The target is the Nif11-like leader peptide family natural product precursor from Treponema primitia, possibly a single domain of it.

Target sequence: MAMHSAIEFIDRIRRDRSFRIAGYSVNTPEQFSAWIKAAGYNFTAGEIDDAFRVILLKAADEEAAEEIKEIRQWYTLQAQGMRS

Starting antibody Fv, numbered sequentially along each chain: VH: EVKLHQSGAELVNPGASVKISCKAPGYTSTYLTMEWVKQRPGHGLEWIGEIVADVDYTNYNEKFKDKATFTADTSSNTAYMQLSSLTSDDSAVYYCAKSDLQYWGQGTTVTVSS VL: DIELTQSPSSMYASLGERVTITCKASQDIDDDLNWFQQKPGKSPKTLIYHTNYLKDGVPSRFSGSGSGQDYSLIISSLEFEDMGIYYCLQDDSYPDTFGGGTKLELK

This is the structural model for those sequences.
Amino acid sequence: MAMHSAIEFIDRIRRDRSFRIAGYSVNTPEQFSAWIKAAGYNFTAGEIDDAFRVILLKAADEEAAEEIKEIRQWYTLQAQGMRS
Amino acid sequence: EVKLHQSGAELVNPGASVKISCKAPGYTSTYLTMEWVKQRPGHGLEWIGEIVADVDYTNYNEKFKDKATFTADTSSNTAYMQLSSLTSDDSAVYYCAKSDLQYWGQGTTVTVSS
Amino acid sequence: DIELTQSPSSMYASLGERVTITCKASQDIDDDLNWFQQKPGKSPKTLIYHTNYLKDGVPSRFSGSGSGQDYSLIISSLEFEDMGIYYCLQDDSYPDTFGGGTKLELK
């Protein structure tokens, strides 16, 4: 598990349309966790929270920050089992 | 398969410093991330630590916190590791690696003489 | 630090043989166990991550298993290109630590 893994995961969701679409299609927290592991990422809940925080602190502008906040909201819903 | 490109072999004197570079493919990454690994006979492989450039994050294995310093130049997608106060125990092959050690550089041999 | 003990440290095997290499952790590592292959003069190459996920491009004759403290790498039918040194790595707890390696040689 590592901070770099959490950062790389967030960045890939942002940059890789196919990866992002696959993530949006996952239906349960268990499937979500398995999908992250299958993609080769390893991070703790603390590390992903810290990754979002440091990325937001360094965001170049409000538009970049809002993009990351949307990813964080989605991640939180998927990881905690809250559905819309 | 993406490969990382490291700087060439170094022959250095005890007490000196050396700086190893590792160039990553830069065409799609927002954040330059890198891990560093040491390999020498009799001691196997040792994880040195990690850097995430642009967010000013470094994390060092306690064994190396006074030996290694990570920096990066994100404009050139290059990560650096400086090894200071070199001794014979620092003679090794050093690797950069990416994506949870899934992509490795070719290695940089450091030999501390005398 | 978590210690990983690989067995055997070296072995000889014949082409087509089933090979099993083990890695025992000093504590439960929650399936955060990875396997690497290193050929002479080359950098390590990832084979398996998270105990049993095969990295893209790695032949299907490689597989991993285990849980808790006990993990295995299996080569179902050894090929000439499989010679080299195999390492396990845990990334469950800081710092990451490697096993001592297993040298696999042709008989």

All structures and binding outcomes described here were computed, and none was measured.

## Variant 1

Heavy Y31L+S99E was predicted to bind much more weakly than the starting design, which remained the current lead. In CDR-H1, Y31 had packed against target I7, D11 and I55; the smaller leucine traded I55 for E8. In CDR-H3, glutamate only grazed target E8, as serine had. Heavy T30 lost its backbone hydrogen bond to target D11, and heavy E35 its bond to target H4.

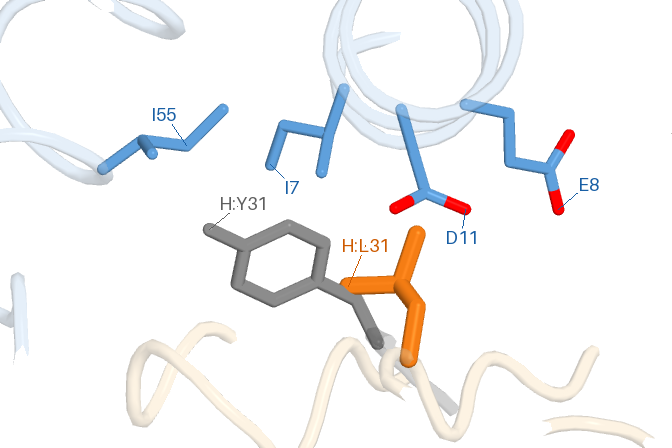
Heavy Y31L near target I7, E8, D11 and I55, with the old side chain gray, the new one orange and target residues blue. Only one of the repeated predictions is pictured each time, with dashes for its possible hydrogen bonds; a bond that most other predictions lack is treated as absent in the text.

## Variant 2

Heavy T28E+Y31L+S99E underperformed the current lead in silico. Position 28 in CDR-H1 gave up its backbone hydrogen bond to target R15, L31 again missed target I55, and E99 barely engaged. Adding T28E softened the previous variant's deficit, though the contacts did not show why.

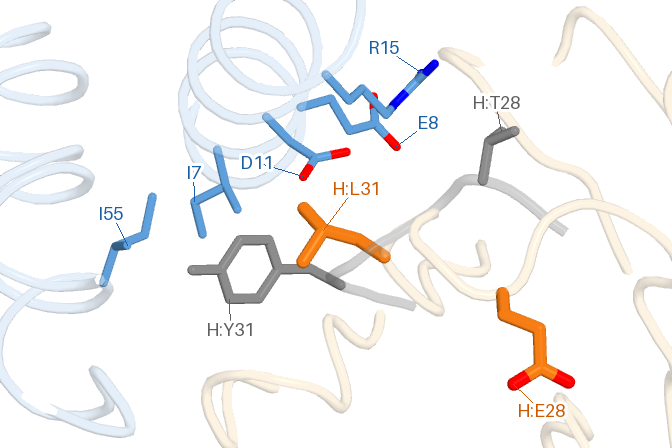
Heavy Y31L and T28E beside target I7, E8, D11, R15 and I55.

## Variant 3

Heavy S99E with light Y94S left predicted binding about unchanged, so the current lead stayed. Neither residue at light 94, in CDR-L3, held a steady target contact. Heavy E99 sat near the like-charged target E8, and heavy D100 lost its backbone hydrogen bond to target H4, with little net effect.

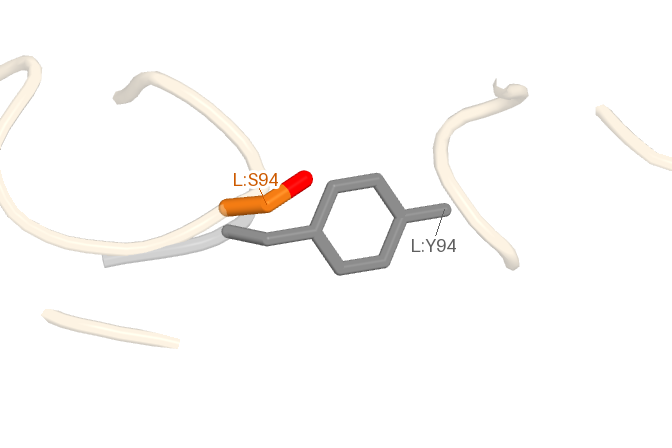
Light Y94S, with no target residue close enough to draw.

## Variant 4

Heavy Y31L+S99E+D100T outperformed the starting design in silico and became the current lead. In CDR-H3, D100 had hydrogen-bonded to target H4 and S5 but placed a negative charge near E8; threonine touched these only lightly. E99 now formed a salt bridge with target R15 and hydrogen bonds to Y41 and, through its backbone, E8. L31 packed against target I7 and K58.

Only D100T separated this from variant 1. Removing an acid probably eased repulsion enough for E99 to settle beside target E8.

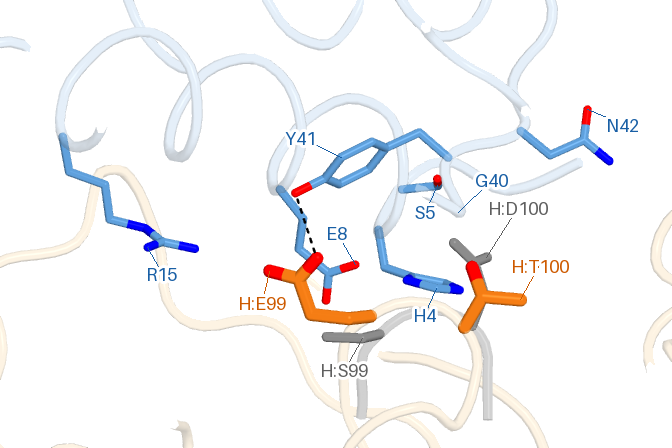
Heavy D100T and S99E among target H4, S5, E8, R15, G40, Y41 and N42.

## Variant 5

Predicted binding tightened with heavy S29Q and light Y49N, and both were carried into the current lead. Q29 in CDR-H1 only brushed target D11 and R14, while framework N49 lay against target G40 as tyrosine had. The gains appeared elsewhere: heavy L31 reached target I55, and heavy E50 hydrogen-bonded to target H4 and the M3 backbone. Neither edit could be credited alone.

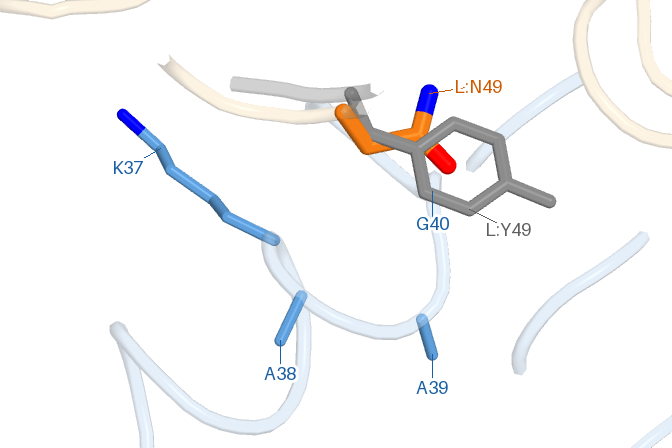
Light Y49N next to target K37, A38, A39 and G40.

## Variant 6

Heavy E35G with light D32W+D91Y underperformed the current lead by a wide margin in silico. No reliable binding arrangement emerged, so only the old contacts could be read. Heavy E35 (CDR-H1) had hydrogen-bonded to target H4, light D32 (CDR-L1) had paired with target K37, and light D91 (CDR-L3) had held target M1 and N42. Losing these polar anchors together was probably too disruptive.

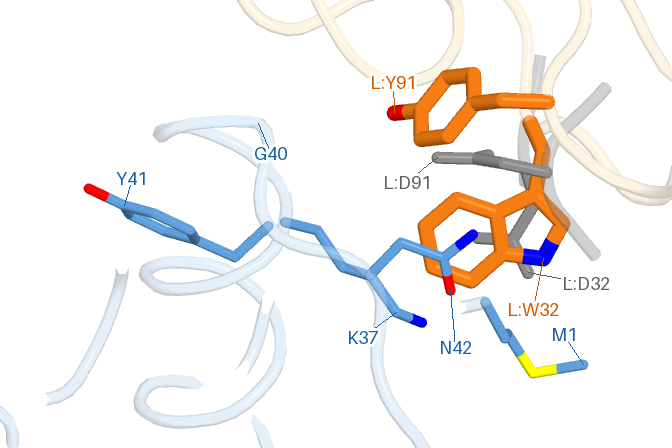
Light D91Y and D32W with target M1, K37, G40, Y41 and N42.

## Variant 7

Heavy T30H+E99H+T100K matched the current lead in silico and was not adopted. H30 in CDR-H1 exchanged threonine's hydrogen bonds to target D11 for one to R14, and reached I68. H99 lacked the salt bridge to target R15 but still bonded to E8 and Y41, while K100 kept the packing against target S5 and G40. That salt bridge therefore seemed replaceable.

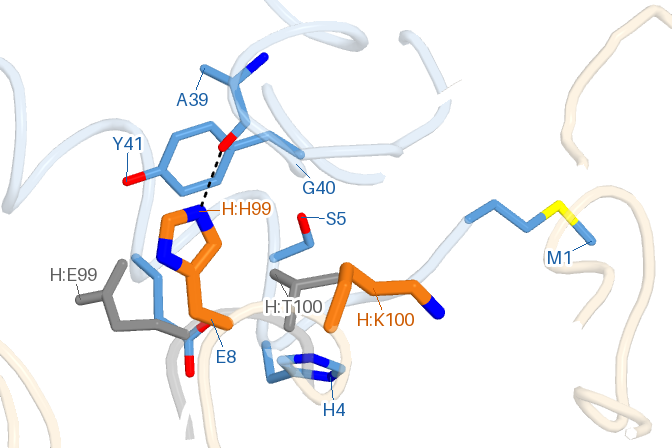
Heavy T100K and E99H near target M1, H4, S5, E8, A39, G40 and Y41.

## Variant 8

With heavy T28D+T30V+K98H, predicted binding hardly moved, and the current lead stood. D28 gained a salt bridge to target R14, and H98 in CDR-H3 packed against target E8. Valine, shaped like threonine, preserved position 30's packing and its backbone hydrogen bond to target D11, suggesting that the hydroxyl was dispensable in this combination.

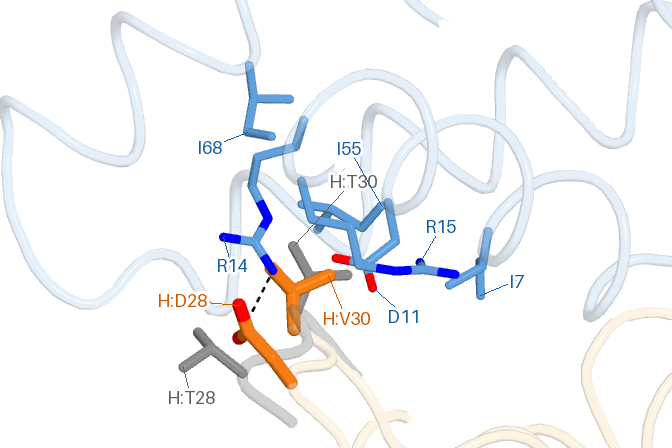
Heavy T30V and T28D alongside target I7, D11, R14, R15, I55 and I68.

## Variant 9

Heavy T30W+V52L was predicted to bind far more weakly than the current lead. Tryptophan reached target I10 and I68 but made no hydrogen bond to D11. In CDR-H2, L52 rested on target H4 instead of M3 and I7. Heavy L31 lost target V54 and I55, so the added bulk may have displaced neighboring contacts.

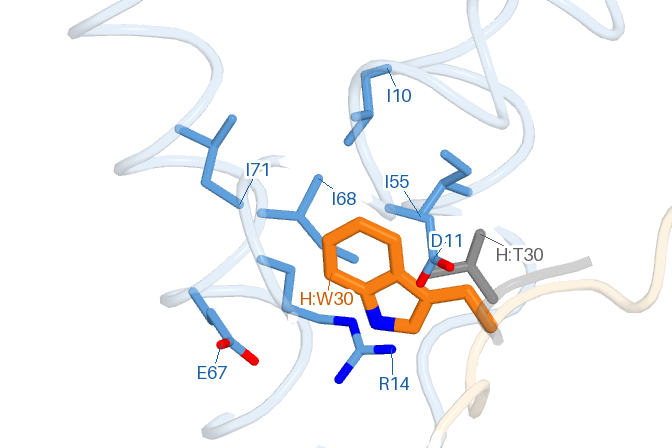
Heavy T30W amid target I10, D11, R14, I55, E67, I68 and I71.

## Variant 10

In silico, heavy T33S+E35Q+V55E greatly underperformed the current lead. Serine at 33 in CDR-H1 kept the hydrogen bond to target E8 but, lacking threonine's methyl, no longer packed against H4 and I7. Q35 lost the hydrogen bond to target H4. In CDR-H2, E55 abandoned valine's packing against target V54 and K58.

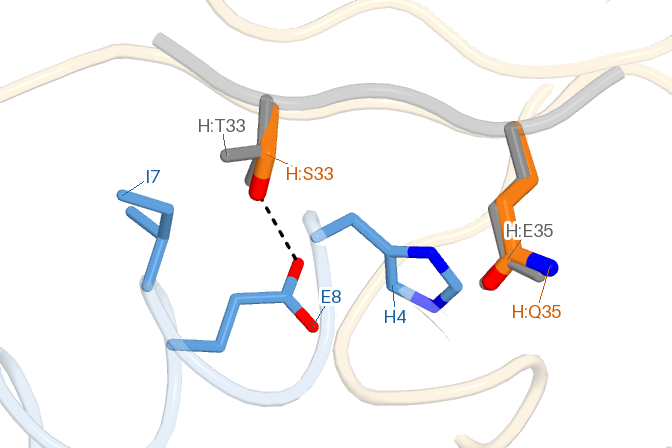
Heavy T33S and E35Q facing target H4, I7 and E8.

## Variant 11

Heavy T30S+Y57L with light D92F bound more weakly than the current lead in the predictions. S30 still hydrogen-bonded to target D11 but packed only against I55. L57 in CDR-H2 retained contact with target M3, and F92 in CDR-L3 gained target M1. Thinner packing along CDR-H1, where L31 also lost target I55, may have outweighed that gain.

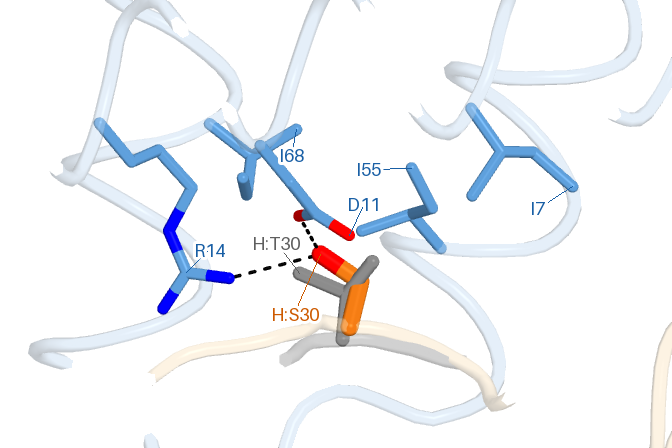
Heavy T30S with target I7, D11, R14, I55 and I68.

## Variant 12

Heavy T30D with light D32V also underperformed the current lead in silico. Heavy D30 formed a salt bridge with target R14 but lost the packing and the hydrogen bonds to D11, whose like charge plausibly repelled it. Light V32 could not maintain the salt bridge to target K37.

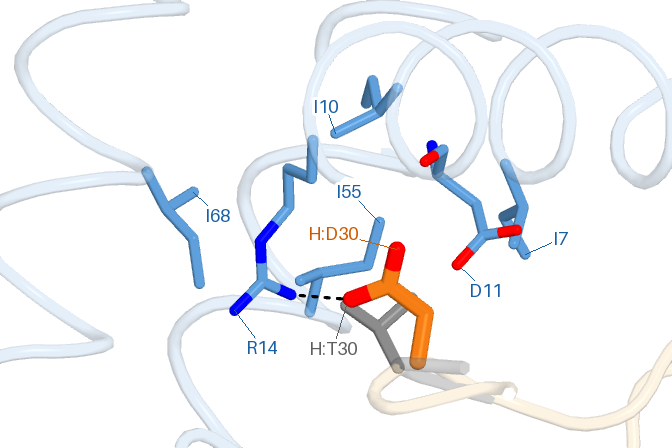
Heavy T30D near target I7, I10, D11, R14, I55 and I68.

## Variant 13

Predicted binding fell far below the current lead with heavy T33S+D54L+T100R. S33 again lost target I7. In CDR-H2, L54 packed against target K58 in place of a backbone hydrogen bond. R100 lacked threonine's side-chain bonds to target S5 and E8, and unedited heavy T30 came away from target D11. Since lysine at 100 had been tolerated in variant 7, positive charge alone was an unlikely cause.

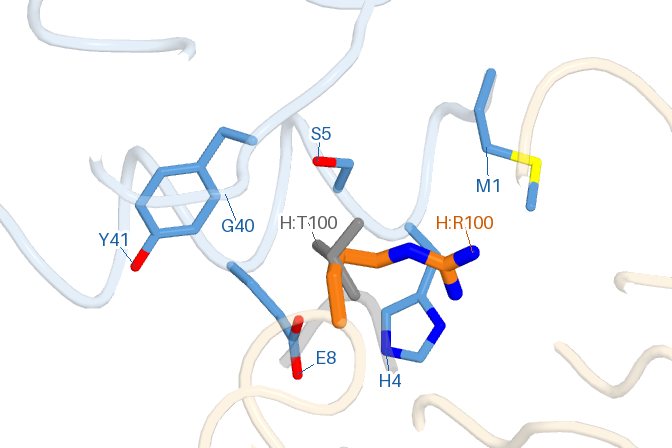
Heavy T100R among target M1, H4, S5, E8, G40 and Y41.

## Variant 14

Heavy E99Q+T100Y with light Y53F was predicted to bind much more weakly than the current lead. Both CDR-H3 positions lost their hydrogen bonds and merely skimmed the target, despite a new salt bridge from heavy K98 to target E8. Light F53 in CDR-L2 still packed against target A38. The ring at heavy 100 may have fitted poorly, though it was never tested alone.

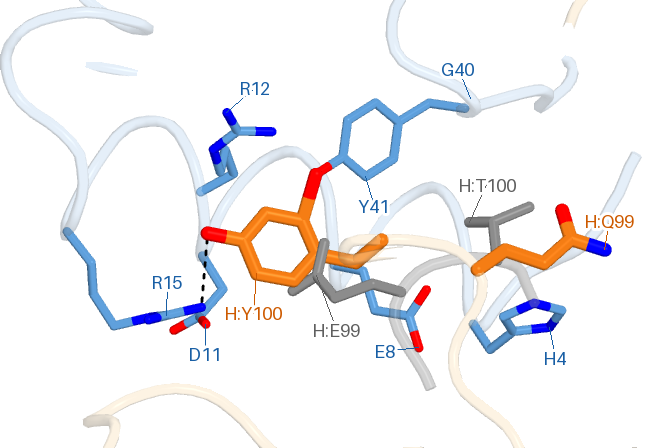
Heavy T100Y and E99Q, the old binder overlaid on the new pose, with target H4, E8, D11, R12, R15, G40 and Y41.

## Variant 15

Heavy T28K+D54L markedly underperformed the current lead in silico. K28, like threonine, scarcely met target R14. L54 gained packing against target V54, I55 and K58 but lost the backbone hydrogen bond to K58. As in variant 13, heavy T30 left target D11, hinting that leucine at 54 shifted the binder.

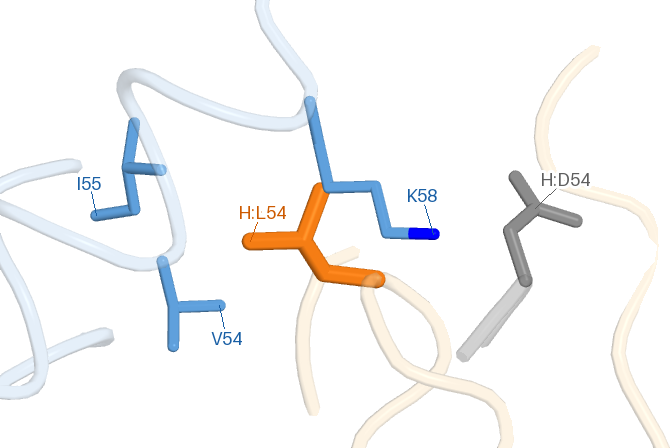
Heavy D54L, the old binder overlaid on the new pose, beside target V54, I55 and K58.

## Variant 16

Heavy L31I+K98R+E99D was predicted to bind more weakly than the current lead. I31 and D99 reproduced their predecessors' contacts and R98 barely reached the target, so the edited sites explained little. Heavy T30, however, lost its backbone bond to target D11 and its packing against R14 and I55.

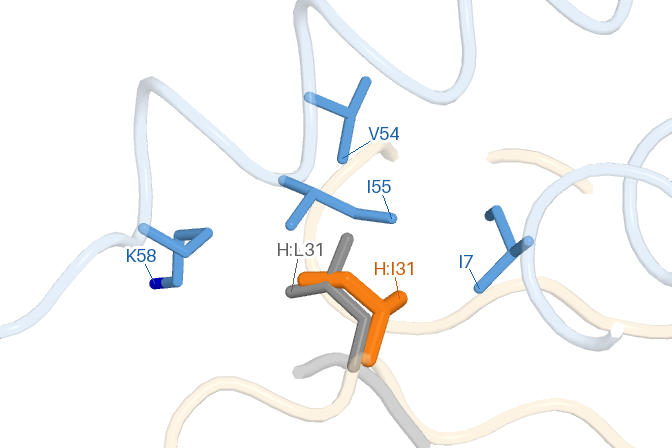
Heavy L31I against target I7, V54, I55 and K58.

## Variant 17

Heavy Q29S+D54E+E99G substantially underperformed the current lead in silico. Glycine kept the backbone hydrogen bond to target E8 but had no side chain for R15 or Y41. E54 lost the backbone bond to target K58, S29 remained peripheral, and heavy T30 again lost its backbone bond to target D11.

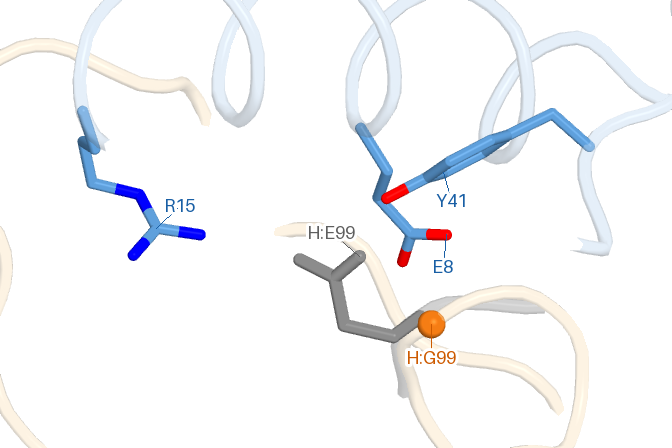
Heavy E99G with target E8, R15 and Y41.

## The resulting design

Variant 5 was the best overall, carrying heavy S29Q+Y31L+S99E+D100T and light Y49N. It was predicted to bind far more tightly than the starting design, with a confidently modelled interface.

Final sequence: VH: EVKLHQSGAELVNPGASVKISCKAPGYTQTLLTMEWVKQRPGHGLEWIGEIVADVDYTNYNEKFKDKATFTADTSSNTAYMQLSSLTSDDSAVYYCAKETLQYWGQGTTVTVSS VL: DIELTQSPSSMYASLGERVTITCKASQDIDDDLNWFQQKPGKSPKTLINHTNYLKDGVPSRFSGSGSGQDYSLIISSLEFEDMGIYYCLQDDSYPDTFGGGTKLELK

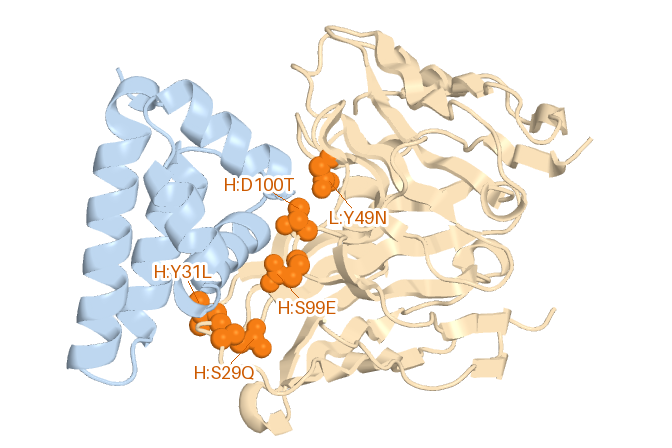
The whole final complex, target pale blue and binder pale orange, with side chains that differ from the start as orange spheres.

The predictions favored a compact, neutral threonine at heavy 100 over aspartate near target E8, the best-isolated lesson. With it, glutamate at heavy 99 reached target R15 and Y41. Histidine at 99 with lysine at 100 was tolerated in one combination.

They also favored threonine or valine at heavy 30, with the backbone bonded to target D11. Loss of that bond accompanied many weaker predictions, although variant 7 managed without it. Heavy L31, V52 and V55 supplied modest aliphatic side chains for target M3, I7, V54 and I55. Heavy T33, E35 and E50 held target H4 and E8, heavy D54 bonded to target K58, and light D32 and D91 engaged target K37, M1 and N42.

The predictions disfavored variants that removed these polar anchors, put tryptophan or aspartate at heavy 30, shortened heavy T33, replaced heavy D54, or placed tyrosine at heavy 100. Those edits all came in combinations, so their individual costs remained uncertain.